Researcher: The target is a DinB-like domain-containing protein from Acidobacteriota.

Target sequence: MSTNPANGELGGLLEELKAVADDAQRDFGSLSAAQLNWKPSAEQWSVGQCFEHLIKTNRALFPTLEAAARGERRSGLWERVSPLSGFFGRLVLRSLASKRKFPAPSALKPSTSGVDAGVIEQFVGHQGELTGLVRANEGTDLKGTIITSAISPFVTYSMLDACRITIAHERRHFAQARRVTETEGFPNS

Starting minibinder: MTEAERRARDRRIARVLLRIELRKIREAKERGEKPPERNYPKVGMFAKIADGNDDAVLELINEYF

Structure prediction before any mutation:
């Protein structure tokens, strides 16, 4: 067995995280404030709201990544003893891959008011920060380190699954944001 | 381990966890204590996992956690 089971997987995770940032800038970086804030309906998120939600969700993971990178993370009792972390990781990944929609937790919903015109640039900077934290965990046993999800204090999964979930979640909301830009009525400027 | 074996193991684990939570509720009552009603979401969650009902588990997560 390799000395760090995350080495090969880490490279792929880092490449995907950087690709997400590049895609955000390329596909959404030129949008005006009006385009970023345009909503297909009152019940659907704007492009800006999709990115604000991603930033909020990803930032909830930052303290865990920071502490793990410094070797200072202390596992909670449930994280140490839960026999269901593999189940929860698979469950969340499968739900993100499906067409079934589950609402965001209230704390992670975007603001209902206008989103900052700089939100794409903010996301790109945020993604660089996230990528750096994941890279700082190159010595961490990503598969063996169990963490608690931001969506529920009862839901636990490996740090490796958390990275996979983060990327899948970003891809899901990029697809959503792209559909907003392709919706009839989306402003040209 | 196959995916079917993994799912069966997860369901078996959930059944054990369910029994533990129900025992905690029973033992609190035997001591004359009120069991915390807020732990009932754990009972429901373990029951849904034991049934293999992933969608119901996700609904509970969004509802209580």

Modeller: All structures and outcomes here come from computational prediction, not from measurement.

Researcher: What do Pro41→Ile and Phe65→Ala do to the binder? Pro41 in helix 2 has no stable contact, while the terminal Phe65 rests against target Ser152, Pro153 and Phe154.

Modeller: Predicted binding is improved, and this mutant becomes the parent. Ile41 reaches target Phe154, and Ala65 sits against target Pro105 and Ile151. An added hydrophobic contact and a less bulky terminus could each contribute.

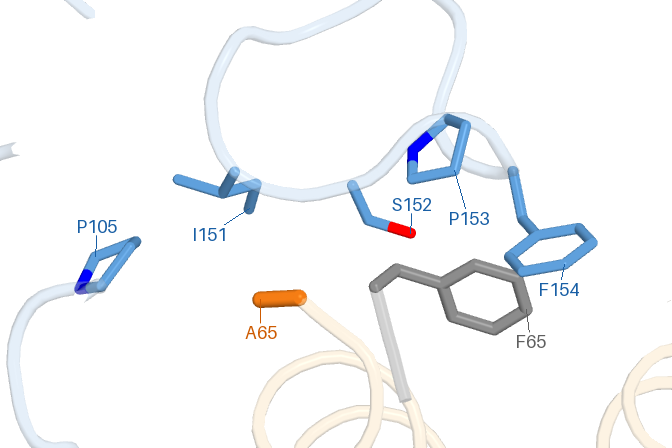
Phe65→Ala near target Pro105 and Ile151 to Phe154, with the old side chain gray, the new one orange and target residues blue. The close-ups each come from a single predicted structure, whose polar contacts are dashed; only those that persist from model to model count as bonds in the text.

Researcher: What about Leu17→Arg with Val57→Leu? Leu17 in helix 1 touches target Pro83 and Leu84, and Val57 in helix 3 touches target Leu91.

Modeller: Predicted binding is much weaker, so the parent stays. The binder cannot be placed reliably. A charge may suit the nonpolar patch poorly, or the larger leucine may crowd the interface.

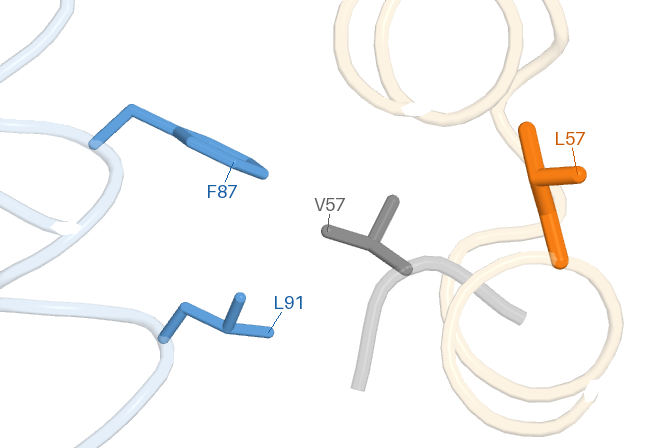
Val57→Leu, overlaid on the parent's pose, beside target Phe87 and Leu91.

Researcher: And Arg6→Lys with Ile49→Phe? Arg6 in helix 1 lies against target Arg90, a like charge. Ile49 in helix 2 meets target Phe87 and Phe88.

Modeller: This mutant is predicted to bind far worse and is dropped. There is no dependable pose to inspect. Since lysine keeps the charge, I suspect the bulky ring at 49, though neither change is isolated.

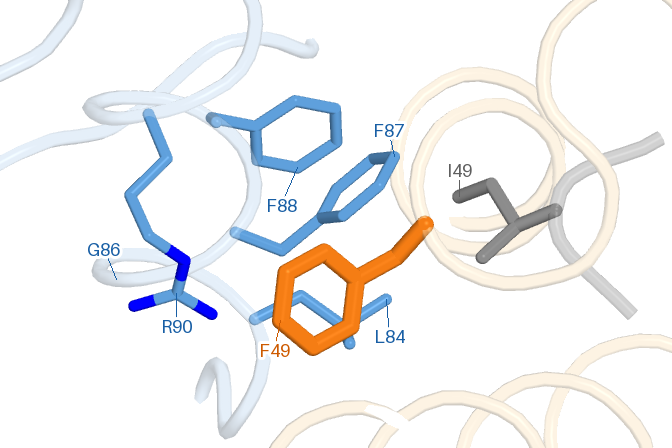
Ile49→Phe, overlaid on the parent's pose, near target Leu84, Phe87, Phe88 and Arg90.

Researcher: How do Phe46→Val and Ile49→Lys fare? Phe46, also in helix 2, contacts target Trp78 and Leu84, while Ile49 has those two phenylalanines.

Modeller: They are predicted to weaken binding, and neither is kept. The binder sits differently, with Val46 grazing target Arg70 and Lys49 lacking a steady partner. Shrinking one hydrophobic side chain and charging another probably undermines this face of the helix.

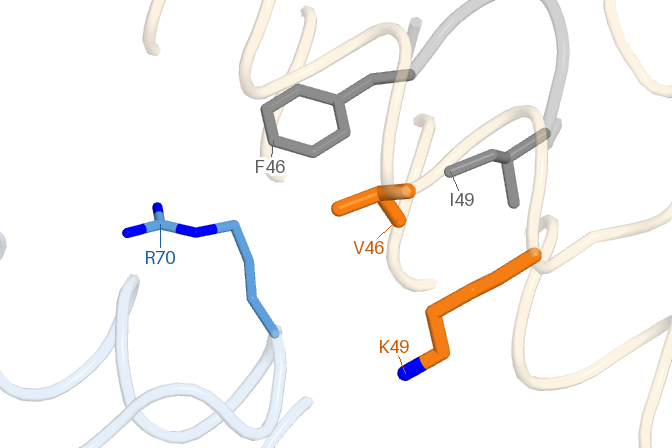
Ile49→Lys and Phe46→Val with target Arg70, the parent overlaid on the mutant's pose.

Researcher: Suppose the changes are Ile49→Met and Val57→Ile, at the contacts with target Phe87 and Phe88, and with target Leu91?

Modeller: Predicted binding is greatly reduced, and the parent stands. No trustworthy arrangement emerges. Both replacements are hydrophobic, which suggests that shape matters at one or both positions.

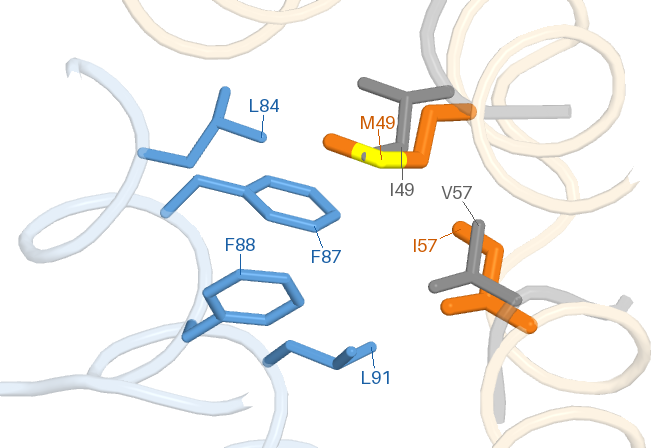
Ile49→Met and Val57→Ile with target Leu84, Phe87, Phe88 and Leu91.

Researcher: What happens with Asp55→Ser and Ala65→Leu? Asp55 in helix 3 forms a salt bridge with target Arg100, and Ala65 touches target Pro105 and Ile151.

Modeller: Predicted binding is weaker, so both are discarded. Ser55 holds target Arg100 by a hydrogen bond instead. Leu65 adds target Ser152 to its contacts, but binder Ile61 loses target Phe88. The cost could come from the missing charge pair or from terminal bulk disturbing nearby packing.

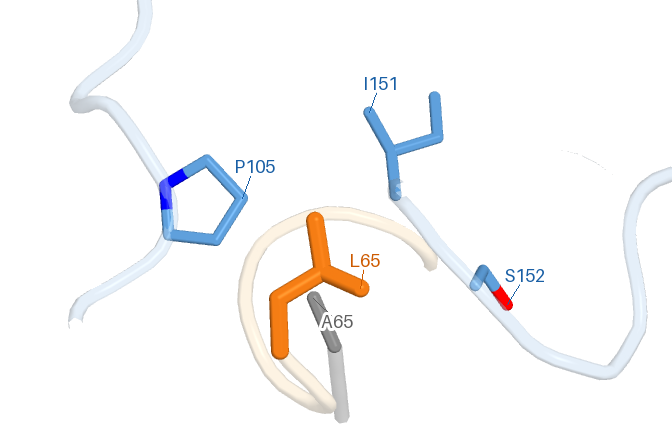
Ala65→Leu beside target Pro105, Ile151 and Ser152.

Researcher: And Ile13→Leu with Asp54→Tyr? Ile13 in helix 1 covers target Pro83 and Leu84. Asp54 in helix 3 touches target Leu91 and forms a salt bridge with target Arg94.

Modeller: The mutant is predicted to bind worse and is set aside. Leu13 keeps the same partners, whereas Tyr54 trades its earlier ones for target Phe87. Losing the salt bridge is a plausible cause, as neutral tyrosine cannot balance arginine's charge.

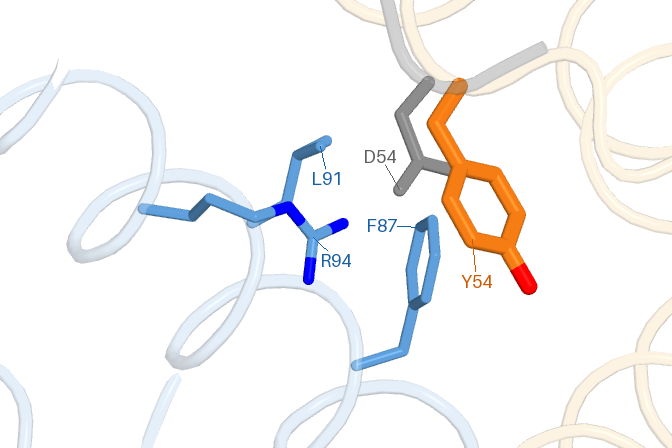
Asp54→Tyr with target Phe87, Leu91 and Arg94.

Researcher: What of Ile41→Leu and Leu58→Val? Ile41 leans on target Phe154, and Leu58 in helix 3 on target Leu91, Ser95 and Phe102.

Modeller: Predicted binding is far weaker, and the parent remains. The pose is too uncertain for contacts to explain why. One change moves a branch and the other shortens a side chain, so they might loosen two patches at once.

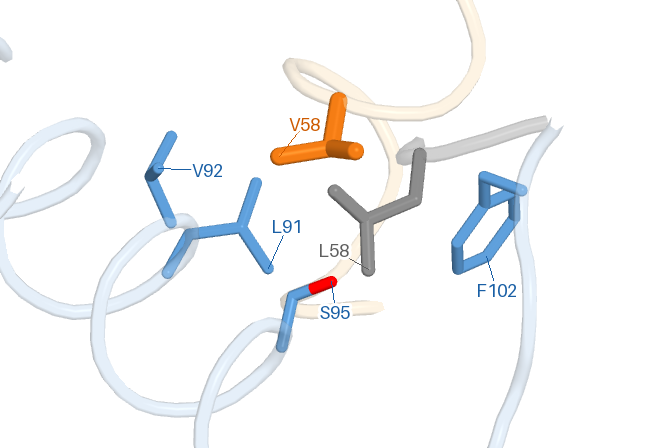
Leu58→Val, overlaid on the parent's pose, near target Leu91, Val92, Ser95 and Phe102.

Researcher: What if that same Leu58→Val comes with Lys42→Met? Lys42 in helix 2 lies against target Phe154.

Modeller: Predicted binding is essentially unchanged, and the pair is not adopted. Val58 keeps target Leu91 and Phe102 but loses Ser95, while Met42 touches target Trp78 as well as Phe154. Valine is therefore tolerated here, either because it costs little or because methionine compensates.

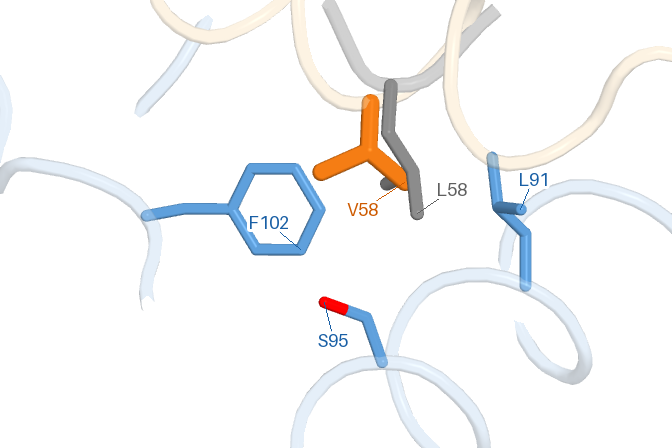
Leu58→Val with target Leu91, Ser95 and Phe102.

Researcher: And Arg6→Gly with Ile41→Leu, where the old residues touch target Arg90 and Phe154 respectively?

Modeller: That is predicted to weaken binding, so it is not kept. Gly6 hardly reaches target Arg90, and Leu41 still meets target Phe154. Any relief of charge repulsion may be outweighed by lost packing or by glycine destabilizing the helix. Both mutants carrying Leu41 lose ground, so isoleucine's shape may also count.

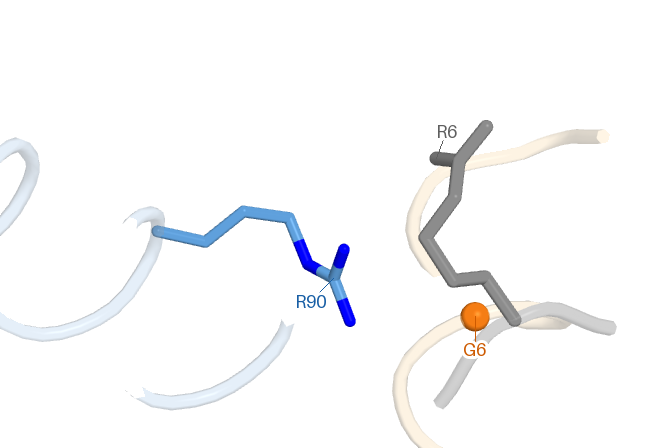
Arg6→Gly beside target Arg90.

Researcher: How about Ile61→Val and Asn62→Met in helix 3? Ile61 contacts target Phe88, Ile151 and Val155, and Asn62 contacts target Phe102.

Modeller: Predicted binding is stronger, and this becomes the parent, retaining Ile41 and Ala65. Val61 nestles against target Ser152, Phe154 and Val155, with a backbone hydrogen bond to Ser152. Met62 spans target Phe102 and Ile151. Elsewhere, binder Asp54 gains target Phe87, and binder Leu58 loses target Ser95. The smaller valine may let the backbone approach the target loop while methionine adds nonpolar contact, but their effects cannot be separated.

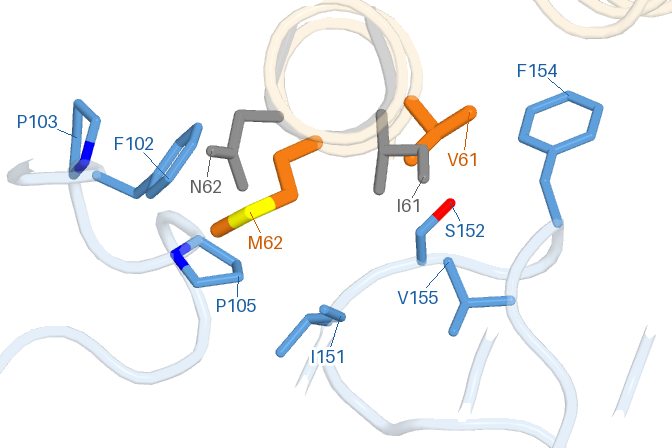
Ile61→Val and Asn62→Met near target Phe102, Ile151, Ser152, Phe154 and Val155.

Researcher: What comes of Ala56→Glu and Glu59→Pro in the same helix? Ala56 has no lasting contact, and Glu59 touches target Phe102.

Modeller: Predicted binding is about the same, so the parent stays. Glu56 finds no steady partner, and Pro59 keeps target Phe102. Binder Asp55 switches its salt bridge from target Arg100 to Arg94, and binder Asp54 loses target Leu91. One charge pair may be standing in for the other.

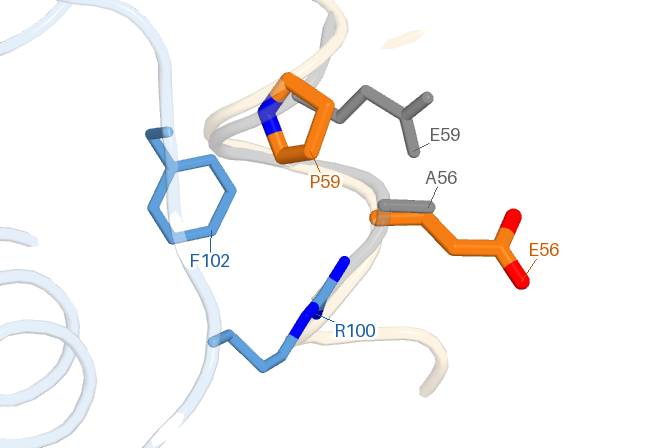
Glu59→Pro and Ala56→Glu with target Arg100 and Phe102.

Researcher: And Glu59→Pro, at that Phe102 contact, together with Ile13→Val, over target Pro83 and Leu84?

Modeller: Again predicted binding is roughly unchanged, and neither is carried forward. Both new residues keep those partners, although binder Asp54 loses target Leu91 and binder Leu58 loses target Phe102. Proline often disrupts helices, yet both mutants accommodate it, suggesting that Glu59 contributes little.

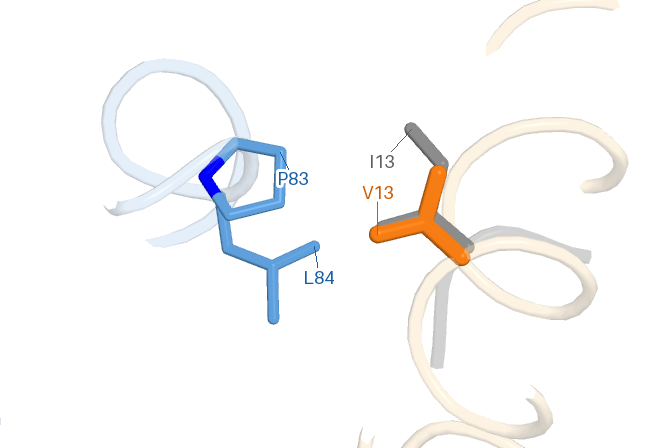
Ile13→Val beside target Pro83 and Leu84.

Researcher: What do Asp10→Gly and Asp55→Glu do? Asp10 in helix 1 touches target Phe87 and forms a salt bridge with target Arg90. Asp55 pairs with target Arg100.

Modeller: They are predicted to weaken binding sharply and are dropped. The binder has no reliable placement. Glutamate preserves the charge at 55, so my suspicion falls on glycine, which removes a salt bridge and favors helices less. The longer glutamate could also matter.

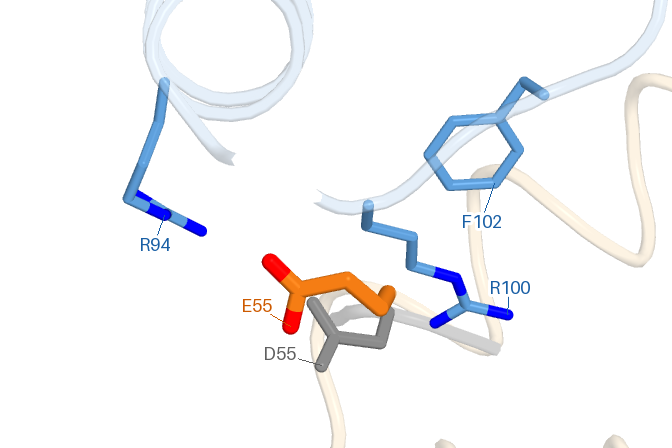
Asp55→Glu with target Arg94, Arg100 and Phe102.

Researcher: What about Lys42→Leu with Ala65→Phe? Lys42 contacts target Phe154, and in this parent Ala65 only brushes target Pro153.

Modeller: Predicted binding is reduced, leaving the parent in place. Leu42 keeps target Phe154, and Phe65 covers target Ser152, Pro153 and Phe154. However, binder Val61 loses its hydrogen bond and its contact with target Phe154, and binder Asp54 loses target Phe87. The terminal ring may compete with Val61 for the same loop.

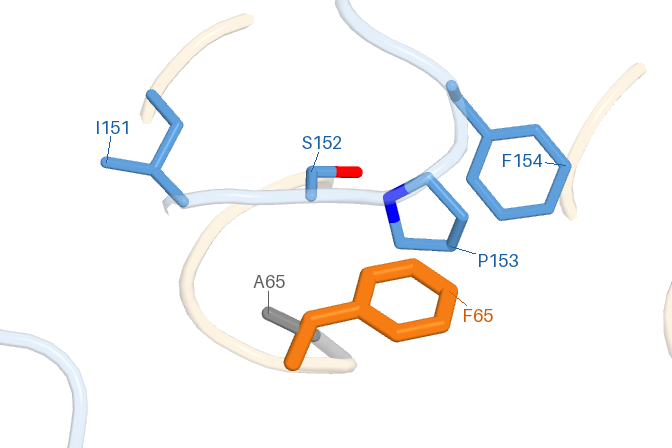
Ala65→Phe beside target Ile151, Ser152, Pro153 and Phe154.

Researcher: And Val57→Asp with Leu58→Asp? Both old residues touch target Leu91, and Leu58 also reaches target Phe102.

Modeller: This mutant is predicted to bind much worse and is not kept. The pose changes, with Asp58 forming a salt bridge to target Arg100 and Asp57 just skimming it. Burying two carboxylates against a nonpolar surface is costly, which probably drives the shift.

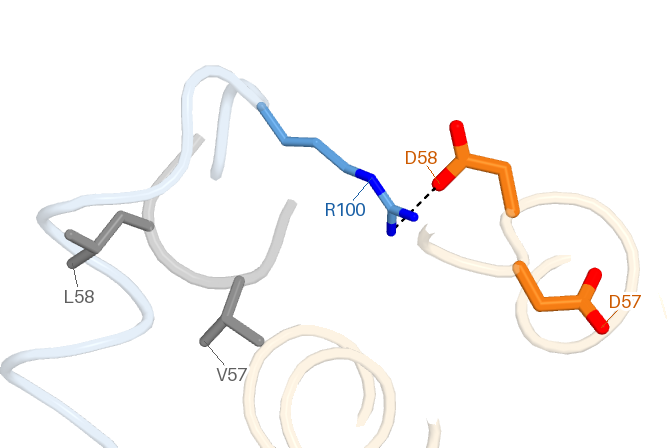
Leu58→Asp and Val57→Asp with target Arg100, the parent overlaid on the mutant's pose.

Researcher: Which design is best overall?

Modeller: The one carrying Pro41→Ile, Ile61→Val, Asn62→Met and Phe65→Ala. It is predicted to bind far better than the starting design, with a confidently modelled interface.

Its sequence: MTEAERRARDRRIARVLLRIELRKIREAKERGEKPPERNYIKVGMFAKIADGNDDAVLELVMEYA

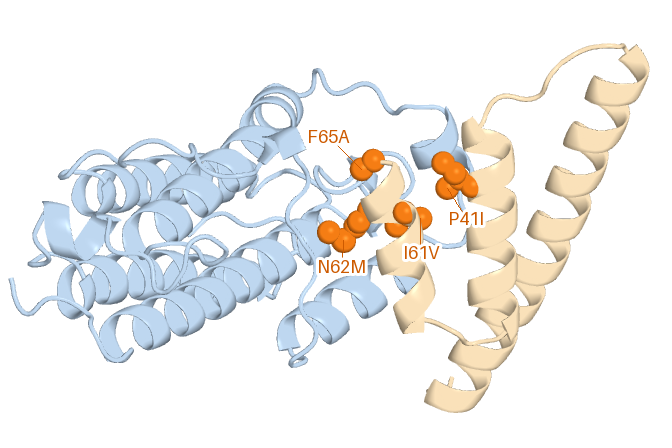
The whole final complex, with the target pale blue, the binder pale orange and side chains that differ from the start as orange spheres.

Researcher: So what does this target want from a binder?

Modeller: The predictions favor a closely fitted hydrophobic face, though paired changes make each position's role an inference. Binder Ile13 and Leu17 cover target Pro83 and Leu84. Binder Met45, Phe46 and Ile49 meet the patch of target Trp78, Leu84, Phe87 and Phe88, while binder Val57 and Leu58 cover target Leu91. Along the target loop from Ile151 to Val155, the favored binder combination is isoleucine at 41, compact valine at 61, flexible methionine at 62 and a small residue at 65.

They also favor acidic partners for the target's arginines: binder Asp10, Asp54 and Asp55 pair with target Arg90, Arg94 and Arg100 respectively. There is some latitude at binder positions 13, 42, 56 and 59, and valine can serve at 58.

The predictions argue against removing those acids, placing charges at 17, 49, 57 or 58, putting glycine in helix 1, or adding bulk at 65. Even hydrophobic replacements for Ile49 and Val57 deserve caution, since every mutant altering either is predicted to bind worse.